User: How can a small binder grip a surface where modest nonpolar side chains lie among hydroxyls and charges? The target is a tail-completion protein from unclassified Caudoviricetes, and the binder is a 65-residue minibinder.

Target sequence: MSVYTDVIAMLNDTLSVPVFSDYVPETETSGAVALQEVSPDVATRILDGSKHGHTDVFRVTIVAASTTVVEGVIDELEALDNTQYGQFSKIYGQKILMEPKNAQQPVRRAWYDLTLKR

Starting binder: SERKEAFRFELEFYRHARENGVSEDEEYAFSDEGLESPEEMIAFIRENYGRDFLLSLLRAFAARQ

Predicted starting complex, target first:
């Protein structure tokens, strides 16, 4: 089972909004997220050059109609901080940016990065 | 907490509106309209969508809790 699929499963278990791959469909304006891989698997090498321990970084894009929903989703994501899930021994998160509503799309966007250790 | 309840209530409003054929208009964004409490949201919904819509929404919200 892929790391990506496991992260999708974790988000579906955690969040109160739908989870999509790569991008949120433009028809979803009331609240949803999408998952993208930001960084390839990074392994810690030991003195013999072998890989040991793996870190993955994923970006959650949040799309919602209001700051209340964006902040609610971020609160749900922050509940994962310093926890374990499935193959991930440690989860860290960081809010990256919250985009203000623009005149042509009355939605709010935010980005949240998950760092997952396995 | 009141913040988590407002979050859940707003999500239920969008689901309920969709199920009842109400437009996905930008005017659904309660926090952008200065509606910061469940009481203010309820008053807005009663005024703009009517009492029958509000009551069915409250019933749906209670059932999901």
């Amino acid at each position: 089972m892929s790391v990506y699929t496991d992260v999708i499963a974790m988000l579906n278990d955690t969040l109160s909004v739908p989870v999509f791959s790569d991008y949120v469909p433009e028809t979803e304006t009331s609240g949803a997220v999408a998952l993208q891989e930001v960084s390839p698997d990074v392994a810690t090498r030991i003195l013999d050059g072998s890989k040991h321990g793996h870190t993955d970084v994923f970006r959650v894009t949040i799309v919602a109609a209001s700051t209340t929903v964006v902040e609610g989703v971020i609160d749900e994501l922050e509940a994962l901080d310093n926890t374990q899930y499935g193959q991930f021994s440690k989860i860290y998160g960081q809010k990256i940016l919250m985009e203000p509503k623009n005149a042509q799309q009355p939605v709010r966007r935010a980005w949240y990065d998950l760092t997952l250790k396995r | 907490s009141e913040r988590k309840e407002a979050f859940r209530f707003e999500l239920e409003f969008y689901r309920h509106a969709r199920e009842n054929g109400v437009s996905e208009d930008e005017e659904y964004a309660f926090s952008d309209e200065g509606l910061e409490s469940p009481e203010e949201m309820i008053a807005f919904i009663r005024e703009n969508y009517g009492r029958d819509f509000l009551l069915s929404l409250l019933r749906a919200f209670a059932a999901r809790q």

Expert: It has to cover exposed carbon while offering partners to the polar groups it takes out of water. All structures and binding effects here are computed, not measured.

At the start, binder helix 1 lays F7, E10 and L11 around target V69, with Y14 against target S30 and A65. Binder E10 and R18 hydrogen-bond to target S66 and S30, respectively, and binder R3 pairs with target D75. On helix 2, S31 touches target S66, while D32 forms salt bridges with target K101 and R108.

User: What does F7L do in the first round?

Expert: It is expected to hurt. Binder F7 spans target S16, V69, G72, V73 and E76, whereas the leucine variant cannot be placed reliably. A smaller, branched side chain probably covers this patch less well than a flat ring.

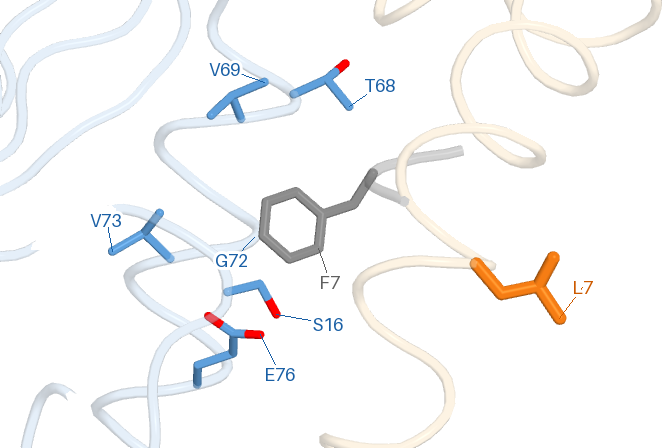
F7L is overlaid on the earlier pose, with the old side chain gray, the new one orange, and target residues including S16, V69 and V73 blue. Only one of the repeated predictions is pictured each time, with dashes for its possible hydrogen bonds; a bond that most other predictions lack is treated as absent in the text.

User: And L11K, a turn along helix 1?

Expert: That is a predicted loss. Binder L11 rests against target S16, V17 and V69, and with lysine the binding geometry becomes uncertain. The likely cost is burying a charge beside two valines.

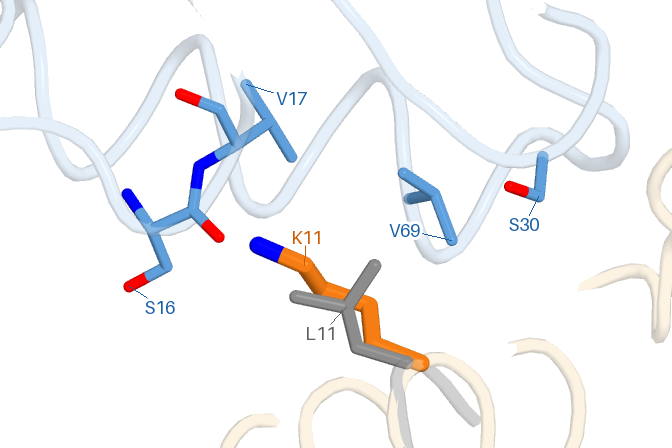
L11K is superimposed on the earlier pose near target S16, V17 and V69.

User: E10D keeps the charge. How does it fare?

Expert: It is expected to reduce affinity. Binder E10 hydrogen-bonds to target S66 and leans on V69. Aspartate is one methylene shorter and may not manage both, though there is no dependable model to confirm this.

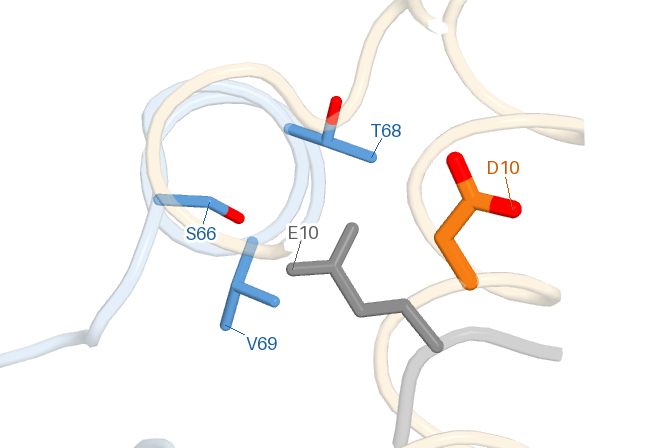
E10D is laid onto the earlier pose beside target S66, T68 and V69.

User: What about S31V, on helix 2?

Expert: Essentially no change is predicted. Serine touches target S66, while valine meets the neighboring A65, apparently an even trade. The starting binder remains the best design so far.

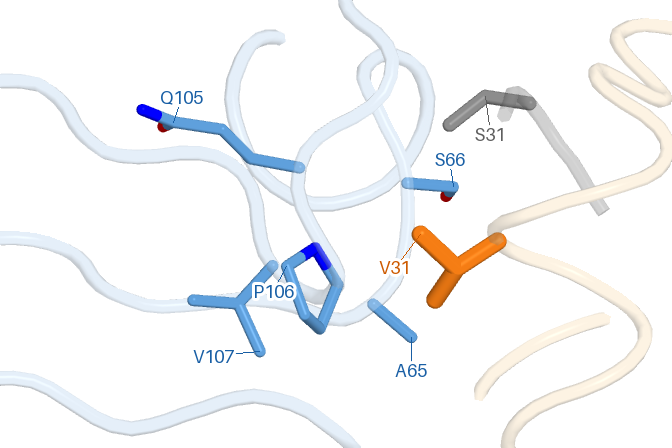
S31V appears near target A65 and S66, with the old binder laid onto the new pose.

User: What if E10K reverses the charge at position 10?

Expert: The prediction is a loss. Lysine removes the carboxylate that accepts a hydrogen bond from target S66, a plausible cause, although its own contacts are unresolved.

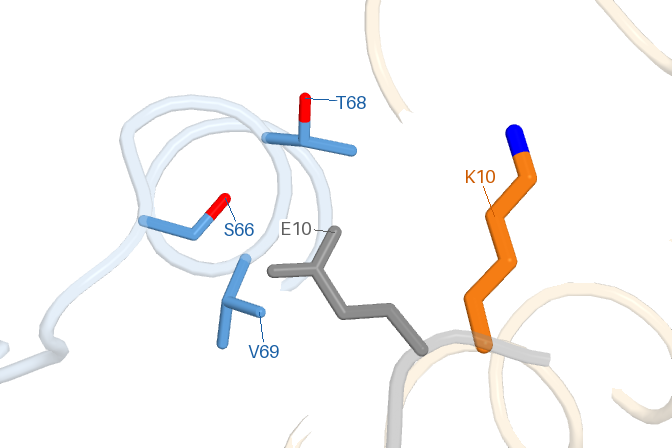
E10K is shown with target S66, T68 and V69.

User: The next round combines E10Y, S31E and I42A. What happens?

Expert: Together they are expected to hurt. They alter two binder residues touching target S66 and shrink I42, which sits on helix 3 without a lasting target contact. No trustworthy complex emerges, and the blame cannot be divided.

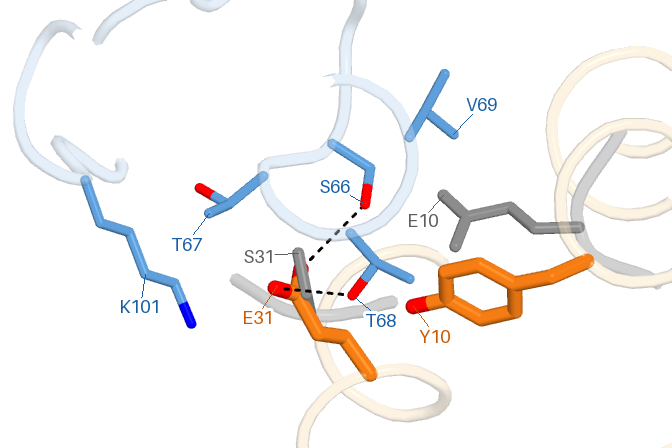
S31E and E10Y are shown with target residues including S66, V69 and K101.

User: How about R3F, L11V and E27M, again on the starting binder?

Expert: This is a predicted gain, and all three carry forward. Binder position 3 exchanges its salt bridge with target D75 for a ring lying against T68, E71 and G72. Binder V11 still meets target V17 and V69, though not S16, and M27 on helix 2 grazes target S30, where glutamate had no steady partner.

Elsewhere, binder R15 gains a hydrogen bond to the target's S16 backbone, and binder R18 gains packing and a salt bridge with target E28. Helix 1 may be seated better, but no single substitution can take the credit.

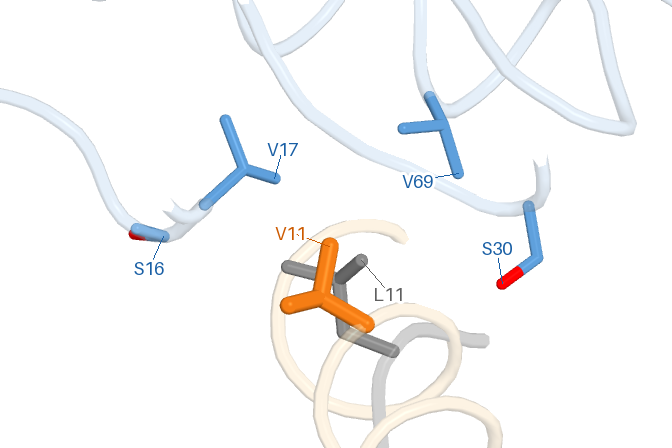
L11V is shown among target S16, V17, S30 and V69.

User: What does Y28L do on that background?

Expert: It is expected to enhance affinity, and it joins the best design so far. On binder helix 2, Y28 hydrogen-bonds to target T29 and touches A65, P106 and V107. Leucine keeps only P106, and binder Y14 loses target A65 as well. These contacts do not explain the gain.

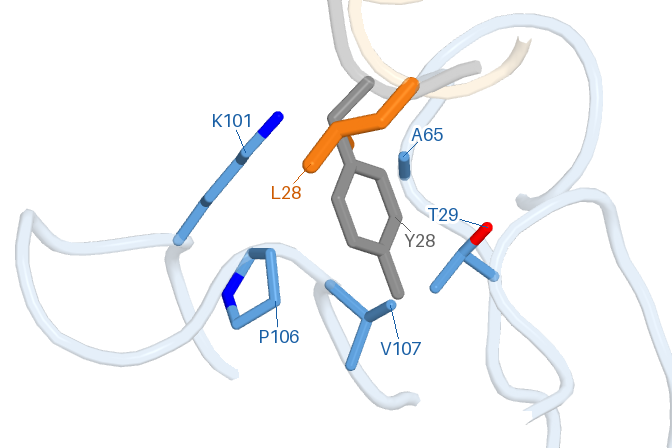
Y28L is shown beside target T29, A65, P106 and V107.

User: And F3H, E10F and L28Y together?

Expert: A large loss is predicted. The set puts a more polar ring where binder F3 meets the target helix, removes the carboxylate bonded to target S66, and undoes the previous round. Any of these could contribute, and the variant's placement is uncertain.

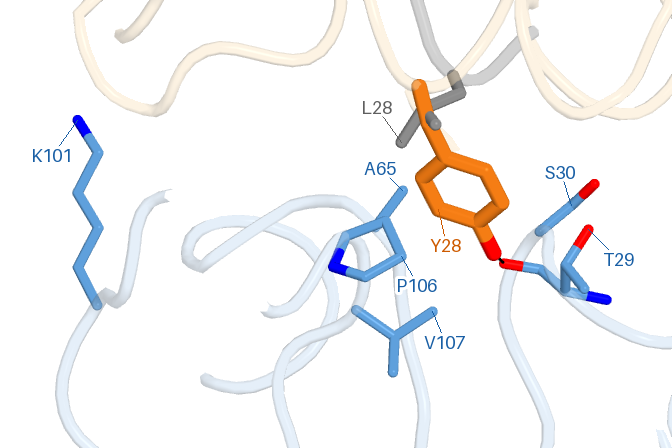
L28Y is shown near target T29, A65, P106 and V107.

User: What comes of A6K, F7L and R15Y, all on helix 1?

Expert: They are expected to hurt badly. Beforehand, binder A6 just brushes target T68, F7 covers the patch around target V69, and R15 bonds to the target's S16 backbone. The new contacts cannot be assigned. F7L was unfavorable alone, but the others may add to the damage.

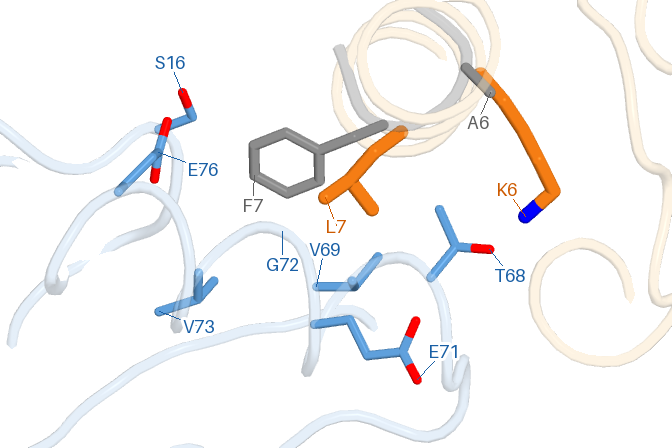
F7L and A6K are overlaid on the earlier pose near target T68, V69 and G72.

User: Does lengthening an acid with D32E matter?

Expert: Predicted affinity stays about level. In the best design so far, binder D32 forms a salt bridge with target K101, and glutamate does the same. The flexible lysine probably accommodates either length. D32 stays.

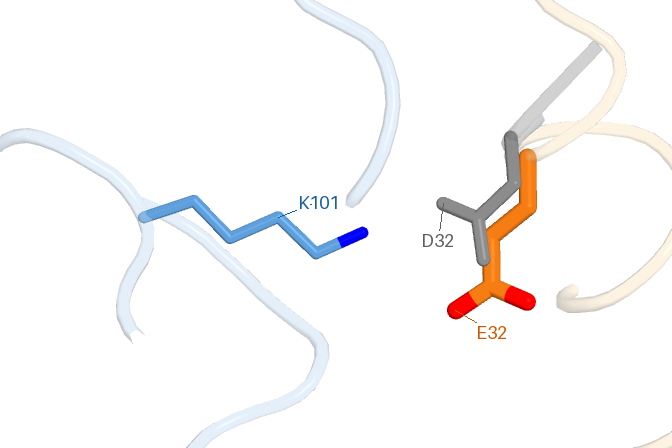
D32E is shown with target K101.

User: What about R15Y by itself?

Expert: It is expected to reduce affinity sharply. Binder R15 donates a hydrogen bond to the target's S16 backbone, and the tyrosine variant finds no convincing arrangement. A rigid ring probably cannot reproduce arginine's reach and bonding geometry.

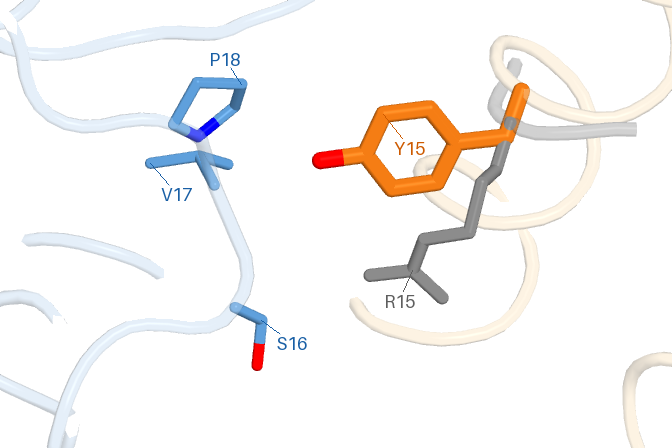
R15Y is shown beside target S16, V17 and P18.

User: And removing a side chain with S31G?

Expert: That brings a large predicted gain and is carried forward. By this stage binder S31 rests on target A65, whereas glycine only skims A65 and S66. Binder Y14 regains target A65, while binder L28 leaves target P106.

Glycine may let the neighboring side chains settle differently. Since the bulkier valine was neutral in the starting binder, this could reflect glycine's backbone freedom or the changed surroundings more than a simple size rule.

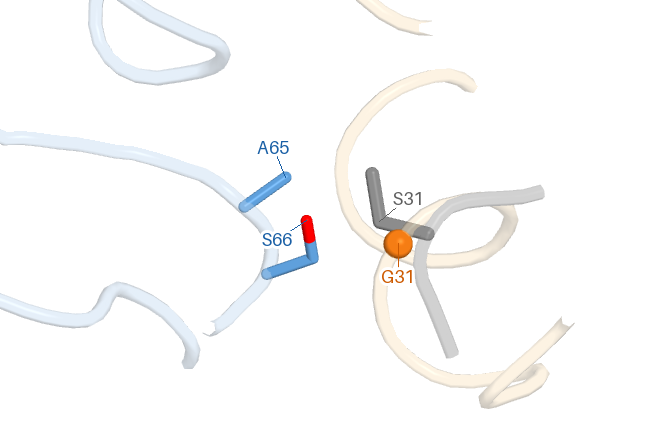
S31G is shown next to target A65 and S66.

User: From there, what do F7L, R18Y and D32E do?

Expert: The expected result is a heavy loss. Binder F7's broad ring goes, as does R18, which engages target T27, E28 and S30, and the resulting interface is unclear. D32E kept its bridge to target K101 and was neutral earlier, so suspicion falls on the other two.

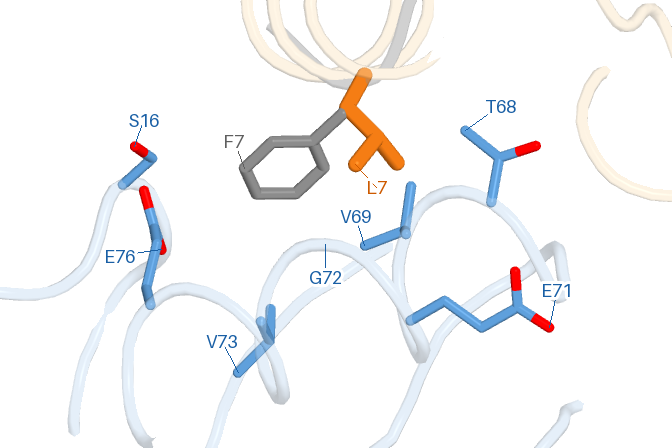
F7L is superimposed on the earlier pose among target S16, V69, G72 and V73.

User: How does R18L fare alone?

Expert: It is expected to hurt greatly. From helix 1, R18 hydrogen-bonds to target S30 and the T27 backbone, and lies against target E28 in a salt bridge. The variant has no reliable placement, but a leucine side chain can supply none of those polar bonds, which likely explains the loss.

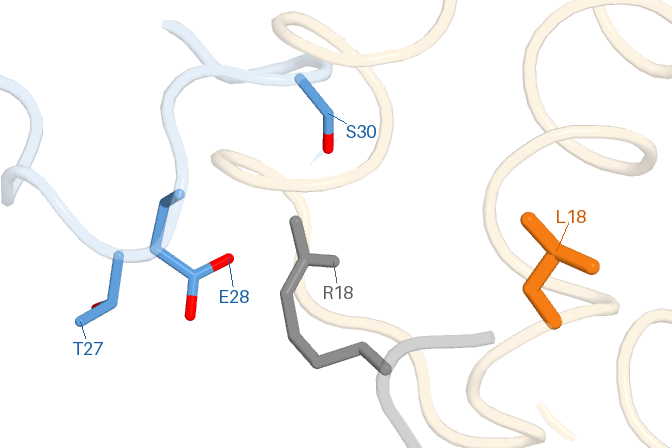
R18L is laid onto the earlier pose near target T27, E28 and S30.

User: What if position 10 becomes nonpolar, with E10L?

Expert: Predicted affinity falls steeply. Leucine touches target T68 and V69 but gives up the hydrogen bond to S66. Binder V11 loses target V17 and V69, and binder E24 loses target T27. New contacts from binder Y14 to target V69 and binder L28 to target P106 apparently do not compensate.

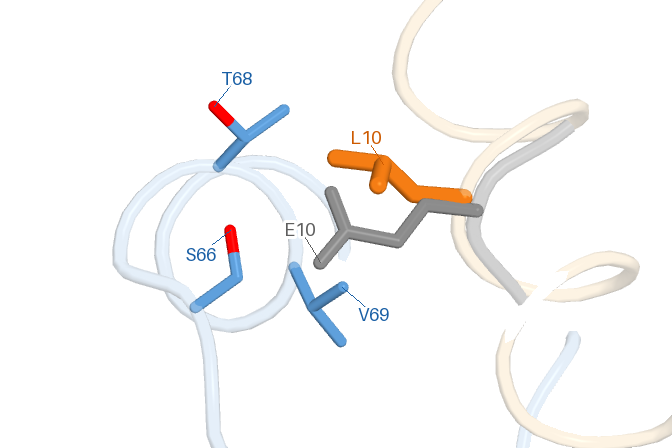
E10L is shown with target S66, T68 and V69.

User: What follows from F3R, Y14L and L28D?

Expert: This set is a large predicted loss. Binder R3 swaps ring packing for salt bridges with target E71 and D75, and L14 keeps target S30 but loses A65. Where binder L28 had settled against target A65 and V107, aspartate only grazes S30, A65 and K101.

Binder E24 gains a hydrogen bond to target S30, but V11 loses both target valines. Reduced nonpolar coverage may outweigh the added polar bonds, though the substitutions cannot be judged separately.

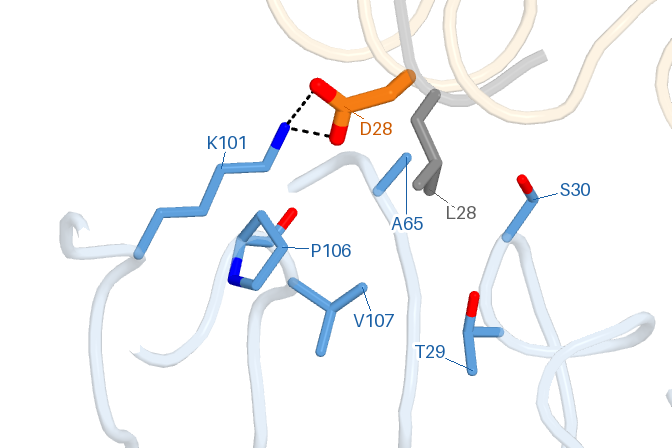
L28D is shown near target S30, A65, K101 and V107.

User: And E10V?

Expert: It is expected to weaken binding substantially. Valine retains target V69 but cannot hydrogen-bond to S66. As with E10L, binder L28 picks up target P106, while V11 loses target V17 and V69 and E24 loses target T27. The repetition suggests that glutamate helps align the wider interface.

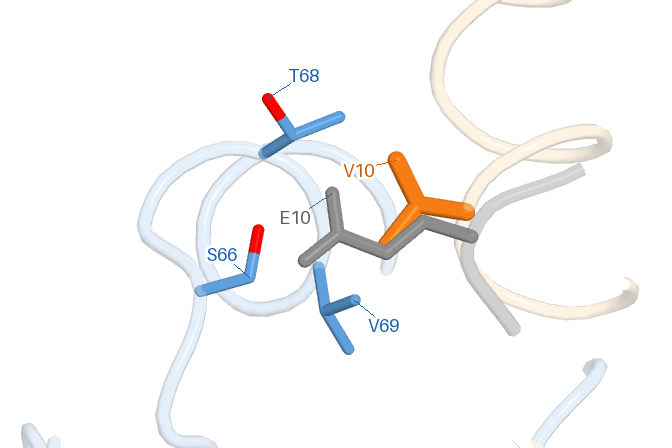
E10V is shown beside target S66, T68 and V69.

User: What does removing a charge with D32N do?

Expert: It is predicted to be about neutral, so D32 is retained. Asparagine gives up the salt bridge with target K101, instead touching target P106 and hydrogen-bonding to its backbone. Binder Y14 also loses target A65. The exchanges seem to balance.

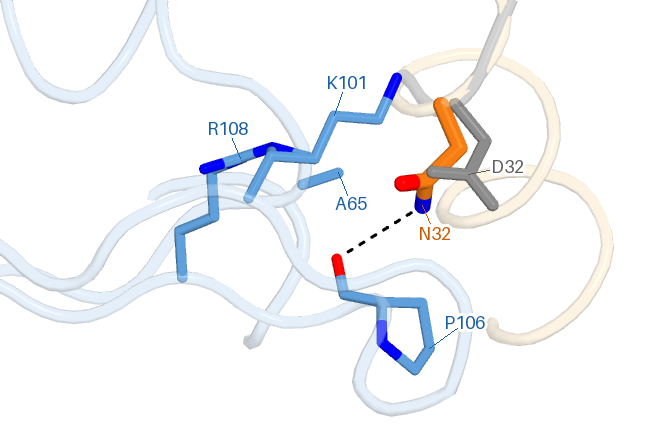
D32N is shown with target A65, K101, P106 and R108.

User: Which design is best overall?

Expert: The one carrying R3F, L11V, E27M, Y28L and S31G. It is predicted to bind far better than the start, and its interface is modelled with confidence.

Final binder: SEFKEAFRFEVEFYRHARENGVSEDEMLAFGDEGLESPEEMIAFIRENYGRDFLLSLLRAFAARQ

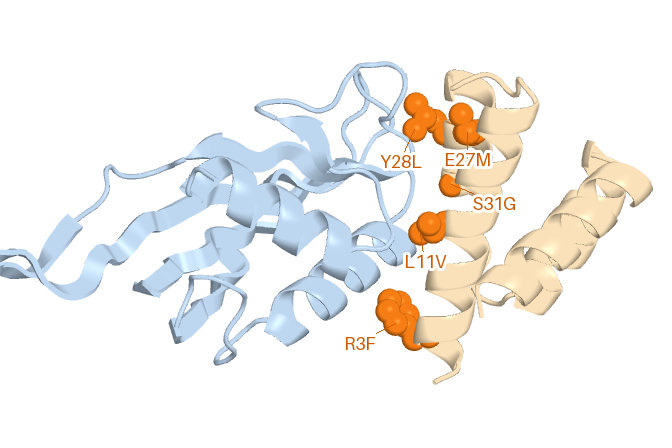
The whole final complex shows the target in pale blue and the binder in pale orange, with side chains that differ from the start as orange spheres.

User: So what does this target want from a binder?

Expert: The predictions favor nonpolar coverage around target V69, held in place by long polar side chains. On binder helix 1, that means an aromatic F7 and an aliphatic residue at 11, with E10 reaching target S66, R15 reaching the target's S16 backbone, and R18 engaging target T27, E28 and S30. Binder F3 and Y14 extend the packing, though neither is tested alone.

On helix 2, the predictions prefer leucine over tyrosine at 28 and glycine at 31, both near target A65. Binder E24 bonds to target T29 and S30, and M27 rests on target S30, but their individual worth is unknown. Position 32 tolerates aspartate, glutamate or asparagine.

The predictions argue against trading binder F7 for leucine, putting lysine at 11, or replacing R15 or R18 with ring or nonpolar side chains that lack arginine's bonds. They also disfavor shortening E10, reversing its charge or making it nonpolar, even when the replacement still touches the target.